The target is a DUF2695 domain-containing protein from Pseudomonadota.

Target sequence: MKTALGSRVAFMKTEDRNRKNAWKAQQRQEAQSAFPLSNVLLESLFQSVETRVENEGCDHTYRFTSGWLSDHQLASTPVLDWLAEHGGFCDCEVVANARDHWEQNK

Starting minibinder: NNSEEWDILLRNYEFYKHMYKIYRKKFRKIRAMLAYMKENGANEGEYAILYEEYKKIRRILRIIHRLKKKAERELEKQ

Predicted starting complex, target first:
């Protein structure tokens, strides 16, 4: 039988783990609810931009991202806003930062 | 003292998240103004001044993003 002190420490460690897990789950749910496109479309976007950046380099604009959105007849403002929310301020940062955010939370 | 550590780390993360939100709003407004000026043939001098502010805000957001991601990683380790 654990001592009263040992039981309190074990309970506090469990409550800490539960609180941390709840926070992580909430972050993921909030992230998923904010995705501006389906996961299929976001995968396509990131793959296309990555390929173009690897082949042609980044000019520090959204030229490949904007081109992809135009080709898919998608409004650019909500997607660009979301990309900038997650550190994507040019095509290379879209691939490096925004994609990482999406991969962690999809 | 993991609970105290978590609370300190969480406050740090929330600080950068809040700062990012503030500068993100400024960024969106400047981007919208630049787009409007480009479509309506605005004075090149006025555009250039606003574009320099846009780059400044973008640089600040890049810094805060790195700090926010670092704080997030510290929380994930717990």
């Amino acid at each position: 039988m654990k001592t009263a002190l040992g039981s309190r420490v074990a309970f506090m460690k469990t409550e800490d783990r539960n609180r941390k897990n709840a926070w992580k789950a909430q972050q993921r749910q909030e992230a998923q609810s904010a995705f501006p496109l389906s996961n299929v479309l976001l995968e396509s976007l990131f793959q296309s931009v990555e390929t173009r950046v690897e082949n042609e380099g980044c000019d520090h604009t959204y030229r490949f991202t904007s081109g992809w959105l135009s080709d898919h007849q998608l409004a650019s403002t909500p997607v660009l806003d979301w990309l900038a929310e997650h550190g994507g301020f040019c095509d290379c940062e879209v691939v490096a930062n925004a994609r990482d955010h999406w991969e962690q939370n999809k | 003292n993991n609970s105290e550590e978590w609370d300190i780390l969480l406050r740090n993360y929330e600080f950068y998240k809040h700062m990012y939100k503030i500068y993100r709003k400024k960024f969106r407004k400047i981007r919208a103004m630049l787009a409007y000026m480009k479509e309506n043939g605005a004075n090149e001098g006025e555009y250039a001044i606003l574009y320099e502010e846009y780059k400044k805000i973008r640089r600040i957001l890049r810094i805060i993003h790195r700090l926010k991601k670092k704080a997030e990683r510290e929380l994930e380790k717990q």

All structures and binding changes described here are computed predictions, not measurements.

R31→N in the binder: keep or toss, binding-wise?

Prediction: Keep; binding improves greatly. R31, in the first helix, forms a salt bridge with target D81, whereas asparagine makes no lasting contact. Nearby, binder R28 stops packing against D81 and gains a salt bridge to target E85. The shorter side chain may relieve crowding among arginines, though the contacts do not fully explain the gain. This design becomes the template.

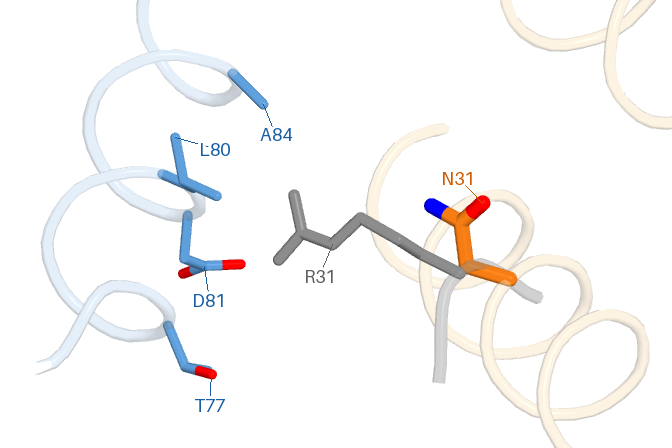
R31→N near target D81 and A84, with the old side chain gray, the new one orange and target residues blue. Each close-up shows one of several predicted models, with close polar atoms joined by dashes; the text counts only contacts that most of the models share.

For the S3→L/R24→H/L61→T/E76→P design, which way does binding move, if at all?

Prediction: Sharply downward. In the template, S3 hydrogen-bonds to target R19, R24 pairs with target D81 and E85, L61 rests against target F89, and the backbone of E76 hydrogen-bonds to target K24. The new design cannot be placed reliably on the target, so its contacts are unknown and no single substitution can be blamed. The template stays.

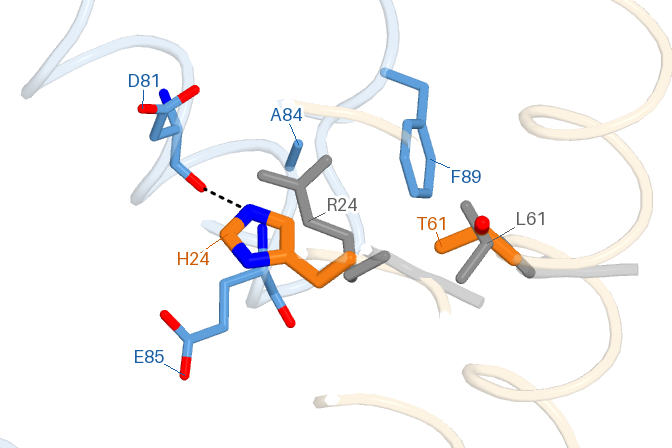
R24→H/L61→T with target D81, A84, E85 and F89.

Would you keep the H65→Y/E76→M design or drop it?

Prediction: Keep it; binding improves. Both positions lie in the second helix. Like histidine, Y65 hydrogen-bonds to the backbone of target H86 and packs against H86, G87 and N97. M76 retains the backbone bond to target K24 and now packs against it too. Binder E72 gains a hydrogen bond to target Q104, while binder R62 leaves target F89. The larger ring or methionine's nonpolar contact could be responsible, and both enter the template.

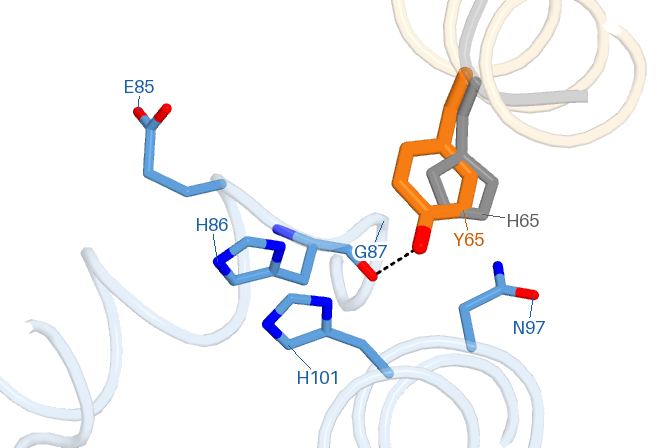
H65→Y with target H86, G87 and N97.

How does predicted affinity respond to F27→Y?

Prediction: It holds steady. Either ring packs from the first helix against target F89, so the added hydroxyl seems to matter little. Binder R58 gains a salt bridge to target E93 without evident benefit. The template keeps F27.

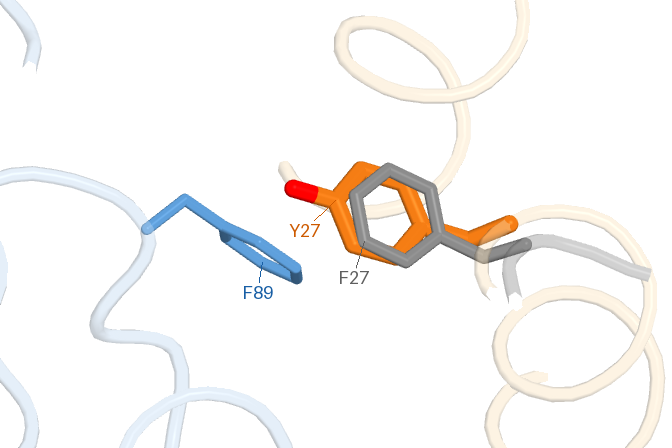
F27→Y beside target F89.

N2→D/R24→L/F27→Y/R28→L: keep or toss?

Prediction: Keep; binding improves. R24 and R28 give up their salt bridges to target D81 and E85, and R24 also loses a hydrogen bond to the D81 backbone. Instead, L24 packs against target A84 and E85, and L28 against D81. Position 2 still only grazes the target, Y27 stays on target F89, and binder R62 returns to that ring.

Exposed salt bridges compete with water, so leucines covering the nonpolar parts of these residues may serve better. F27→Y was neutral alone, but none of the other substitutions is isolated. All four join the template.

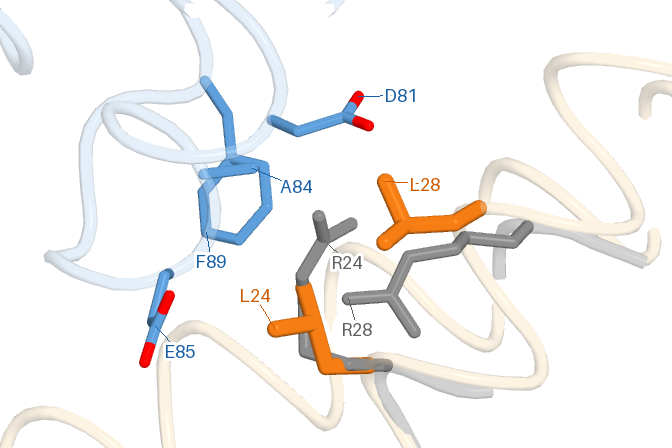
R24→L/R28→L facing target D81, A84 and E85.

In which direction, if any, does L75→M shift binding?

Prediction: Neither direction. Near the end of the second helix, leucine and methionine both lie against target W23, whose broad ring apparently accepts either nonpolar chain. L75 stays.

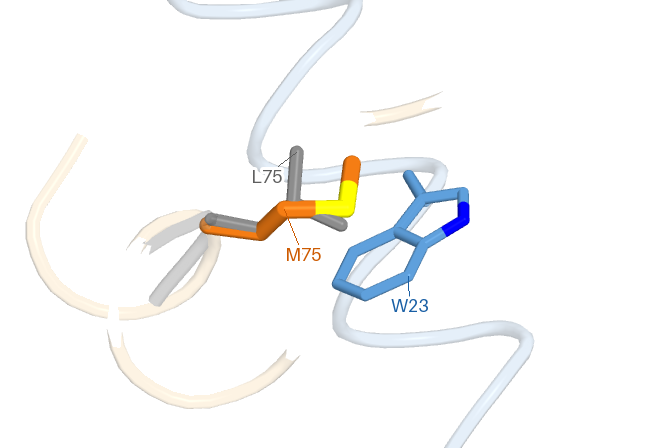
L75→M beside target W23.

Would you keep or drop Y20→M/Y65→P?

Prediction: Drop it; binding suffers badly. M20, in the first helix, packs against target E85 and F89 but lacks tyrosine's hydrogen bond to the A84 backbone. P65 touches only target G87, giving up H86 and N97. Binder L24 gains contact with F89, while L28 and R62 lose packing. Proline removes a ring that spans several residues and tends to distort helices, making it the likelier cause, though it is not tested alone.

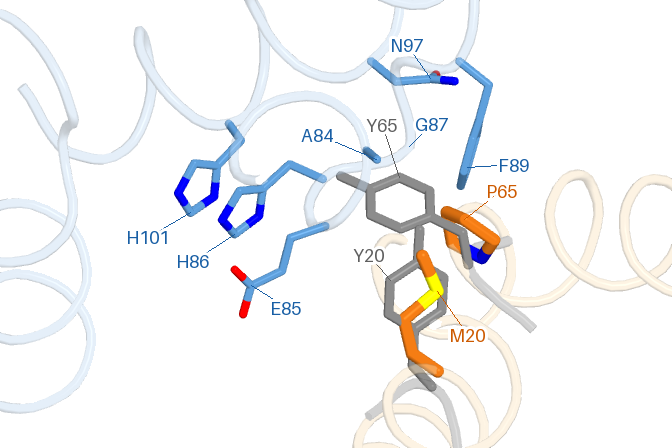
Y20→M/Y65→P around target A84, E85, H86, G87, F89 and N97.

What happens to predicted affinity with Y20→F/R58→E?

Prediction: It stays about level. F20 also forfeits the bond to target A84 and packs against target E85 and F89, suggesting that this bond is dispensable. In the second helix, position 58 touches F89 with either charge, probably through its carbon chain. Binder E72 loses its bond to target Q104. Neither substitution is adopted.

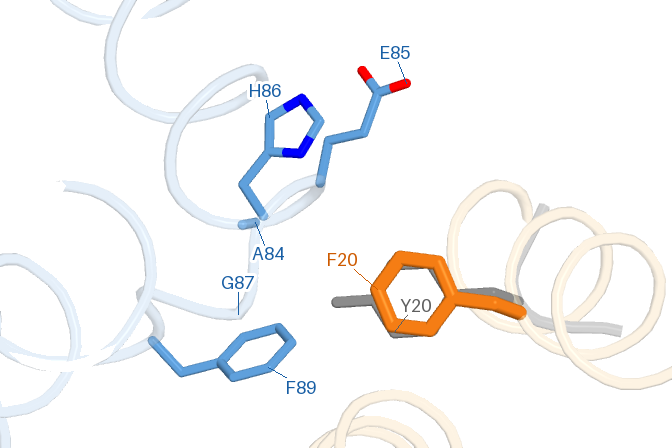
Y20→F near target A84, E85 and F89.

L10→F: keep or toss, binding-wise?

Prediction: Either; binding is essentially unaffected. Both side chains reach from the first helix to target W23, and an aromatic ring appears to offer nothing beyond leucine's packing. The template retains L10.

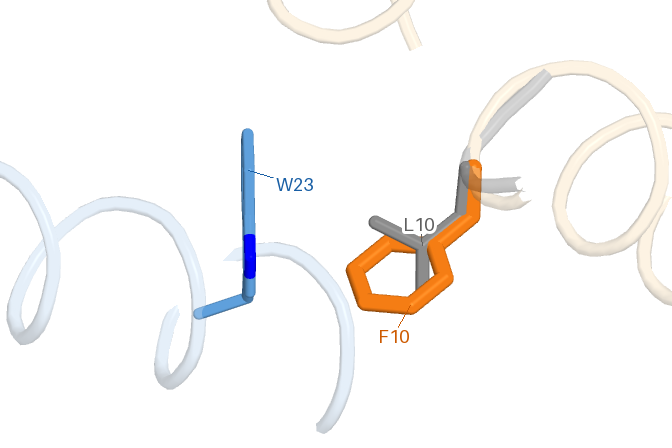
L10→F beside target W23.

For K17→E, what is the direction of any change in binding?

Prediction: No clear change. K17, in the first helix, only brushes target Q27 and E30, and glutamate has no consistent partner. So peripheral a position seems indifferent to charge reversal. K17 remains.

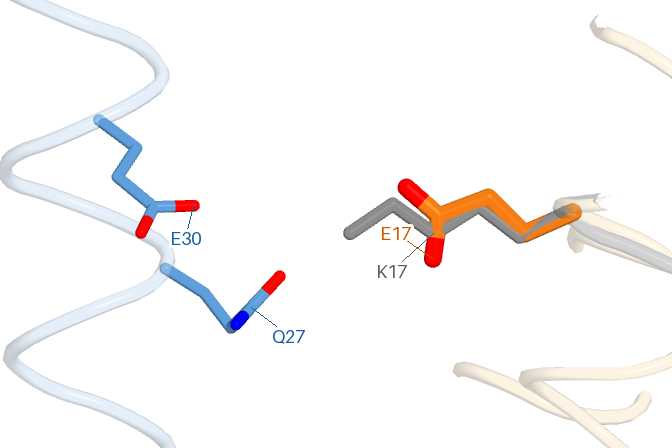
K17→E near target Q27 and E30.

Would you keep the Y27→I/L61→F/R62→S/M76→D design or drop it?

Prediction: Drop it; binding falls steeply. I27 and F61 still touch target F89, but S62 loses arginine's packing on F89 and E93 and its salt bridge to E93. D76 keeps the backbone bond to target K24 without the packing. Binder R58 takes over the E93 bridge, Y20 shifts its bond from target A84 to E85, and L24 and L28 lose packing. A poorer fit around F89 is plausible, but the substitutions cannot be separated.

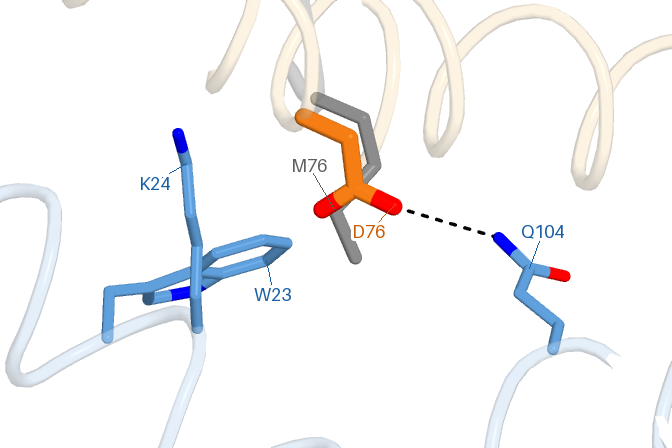
M76→D near target W23, K24 and Q104.

How does predicted affinity change with W6→F/A35→S/E52→A/Q78→M?

Prediction: It hardly moves. Early in the first helix, F6 preserves tryptophan's packing against target K20 and W23 and adds R19, so a smaller ring seems sufficient. Positions 35 and 52 make no sustained contact before or after. At the binder's tip, Q78 packs against K20, whereas M78 only skims target K20 and K24. Binder M76 gains contact with target Q27. The template is unchanged.

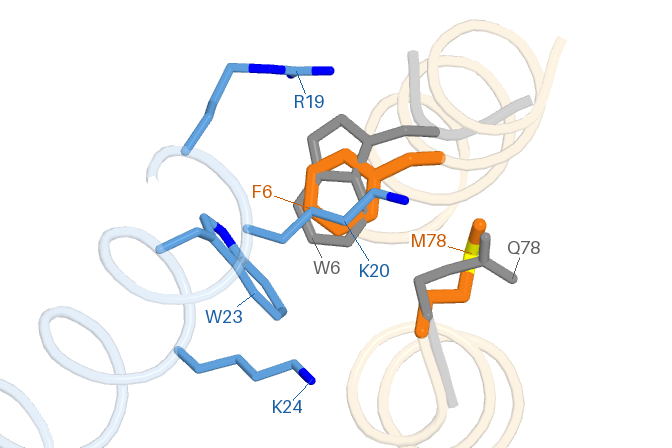
W6→F/Q78→M with target R19, K20, W23 and K24.

R58→I/K69→A: keep or toss?

Prediction: Either; binding is much the same. I58 packs against target F89 as arginine does, again suggesting that charge matters little there. A69, in the second helix, gives up lysine's hydrogen bond to target Q104 at no apparent cost. Binder Y27 gains contact with target A84, and R62 leaves F89. Neither substitution is carried forward.

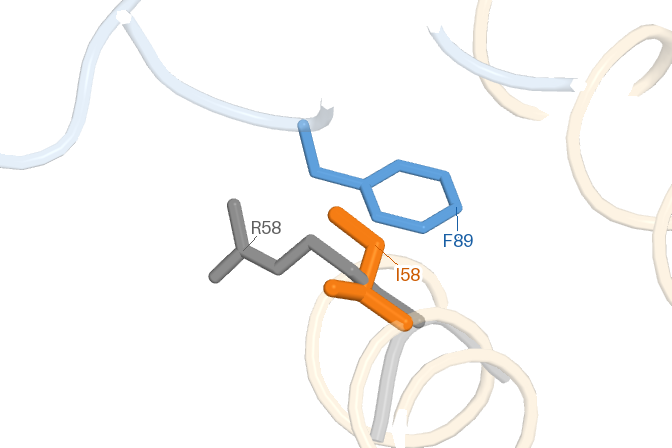
R58→I beside target F89.

Which way, if any, does L10→Y/K17→V move binding?

Prediction: Neither way. Y10 packs against target W23, as leucine and phenylalanine do, and V17 lacks even lysine's glancing contacts. Binder Y27 picks up target A84, while E72 loses its bond to target Q104. Both substituted positions look tolerant, and the template stands.

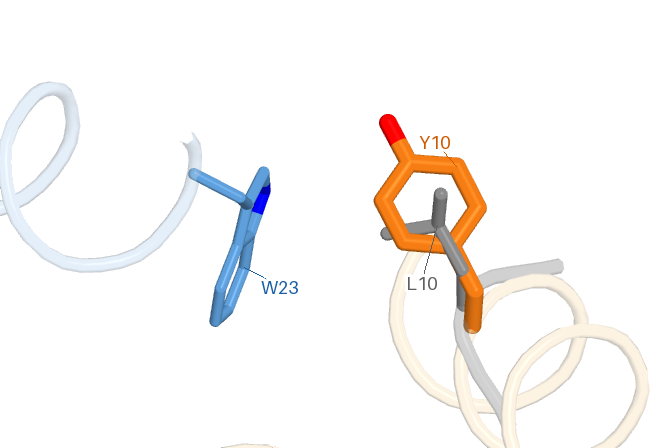
L10→Y beside target W23.

Would you keep or drop Y20→H/L28→Y/L61→K/Q78→Y?

Prediction: Drop it; binding suffers severely. H20 stays on target E85 without bonding to A84, and Y28 only grazes target D81 and A84, where leucine packs against D81. K61 still meets target F89, and Y78 still meets target K20. Binder R58 and R62 lose packing, and new hydrogen bonds from binder S3 and Y13 to target D16 and Q27 do not compensate. Placing a charge in leucine's spot beside F89 may be costly, but the other substitutions could contribute.

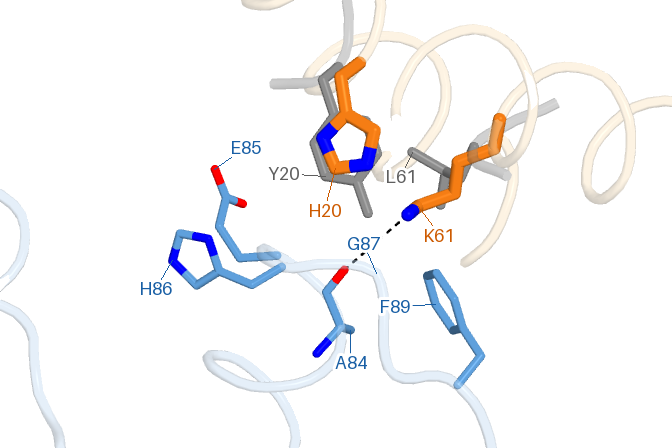
Y20→H/L61→K near target A84, E85 and F89.

What does K17→N do to predicted affinity?

Prediction: It holds steady. Like glutamate and valine, asparagine loses lysine's faint contacts with target Q27 and E30, which seem to contribute little. The template keeps K17.

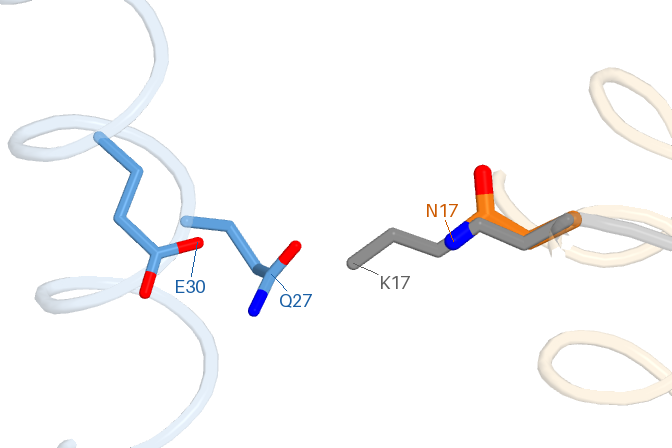
K17→N near target Q27 and E30.

The best design overall carries N2→D/R24→L/F27→Y/R28→L/R31→N/H65→Y/E76→M. It has a confidently modelled interface and is predicted to bind far better than the starting minibinder.

Final sequence: NDSEEWDILLRNYEFYKHMYKIYLKKYLKINAMLAYMKENGANEGEYAILYEEYKKIRRILRIIYRLKKKAERELMKQ

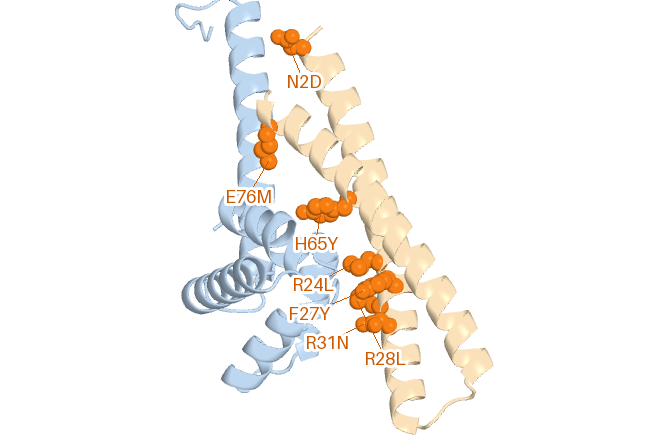
The final complex, with the target pale blue, the binder pale orange and side chains that differ from the start as orange spheres.

The predictions favor covering two aromatic residues of this target. Target W23 takes nonpolar or aromatic side chains at binder positions 6, 10, 13 and 75, with some freedom of shape at 6, 10 and 75. Target F89 is met by an aromatic ring at 27, leucine at 61, arginine at 62, which also pairs with target E93, and a tolerant position 58.

Along target D81, A84 and E85, the favored binder has tyrosine or phenylalanine at 20, leucines at 24 and 28, and asparagine rather than arginine at 31, so an acidic patch need not be matched with positive charges. Tyrosine at 65 spans target H86, G87 and N97, and methionine at 76 packs against target K24. Binder position 17 and the hydrogen bonds to target Q104 appear to matter little.

The predictions argue for avoiding proline in the second helix, replacements for L61 and a short side chain at 62, although each appears only alongside other substitutions in designs that fare much worse.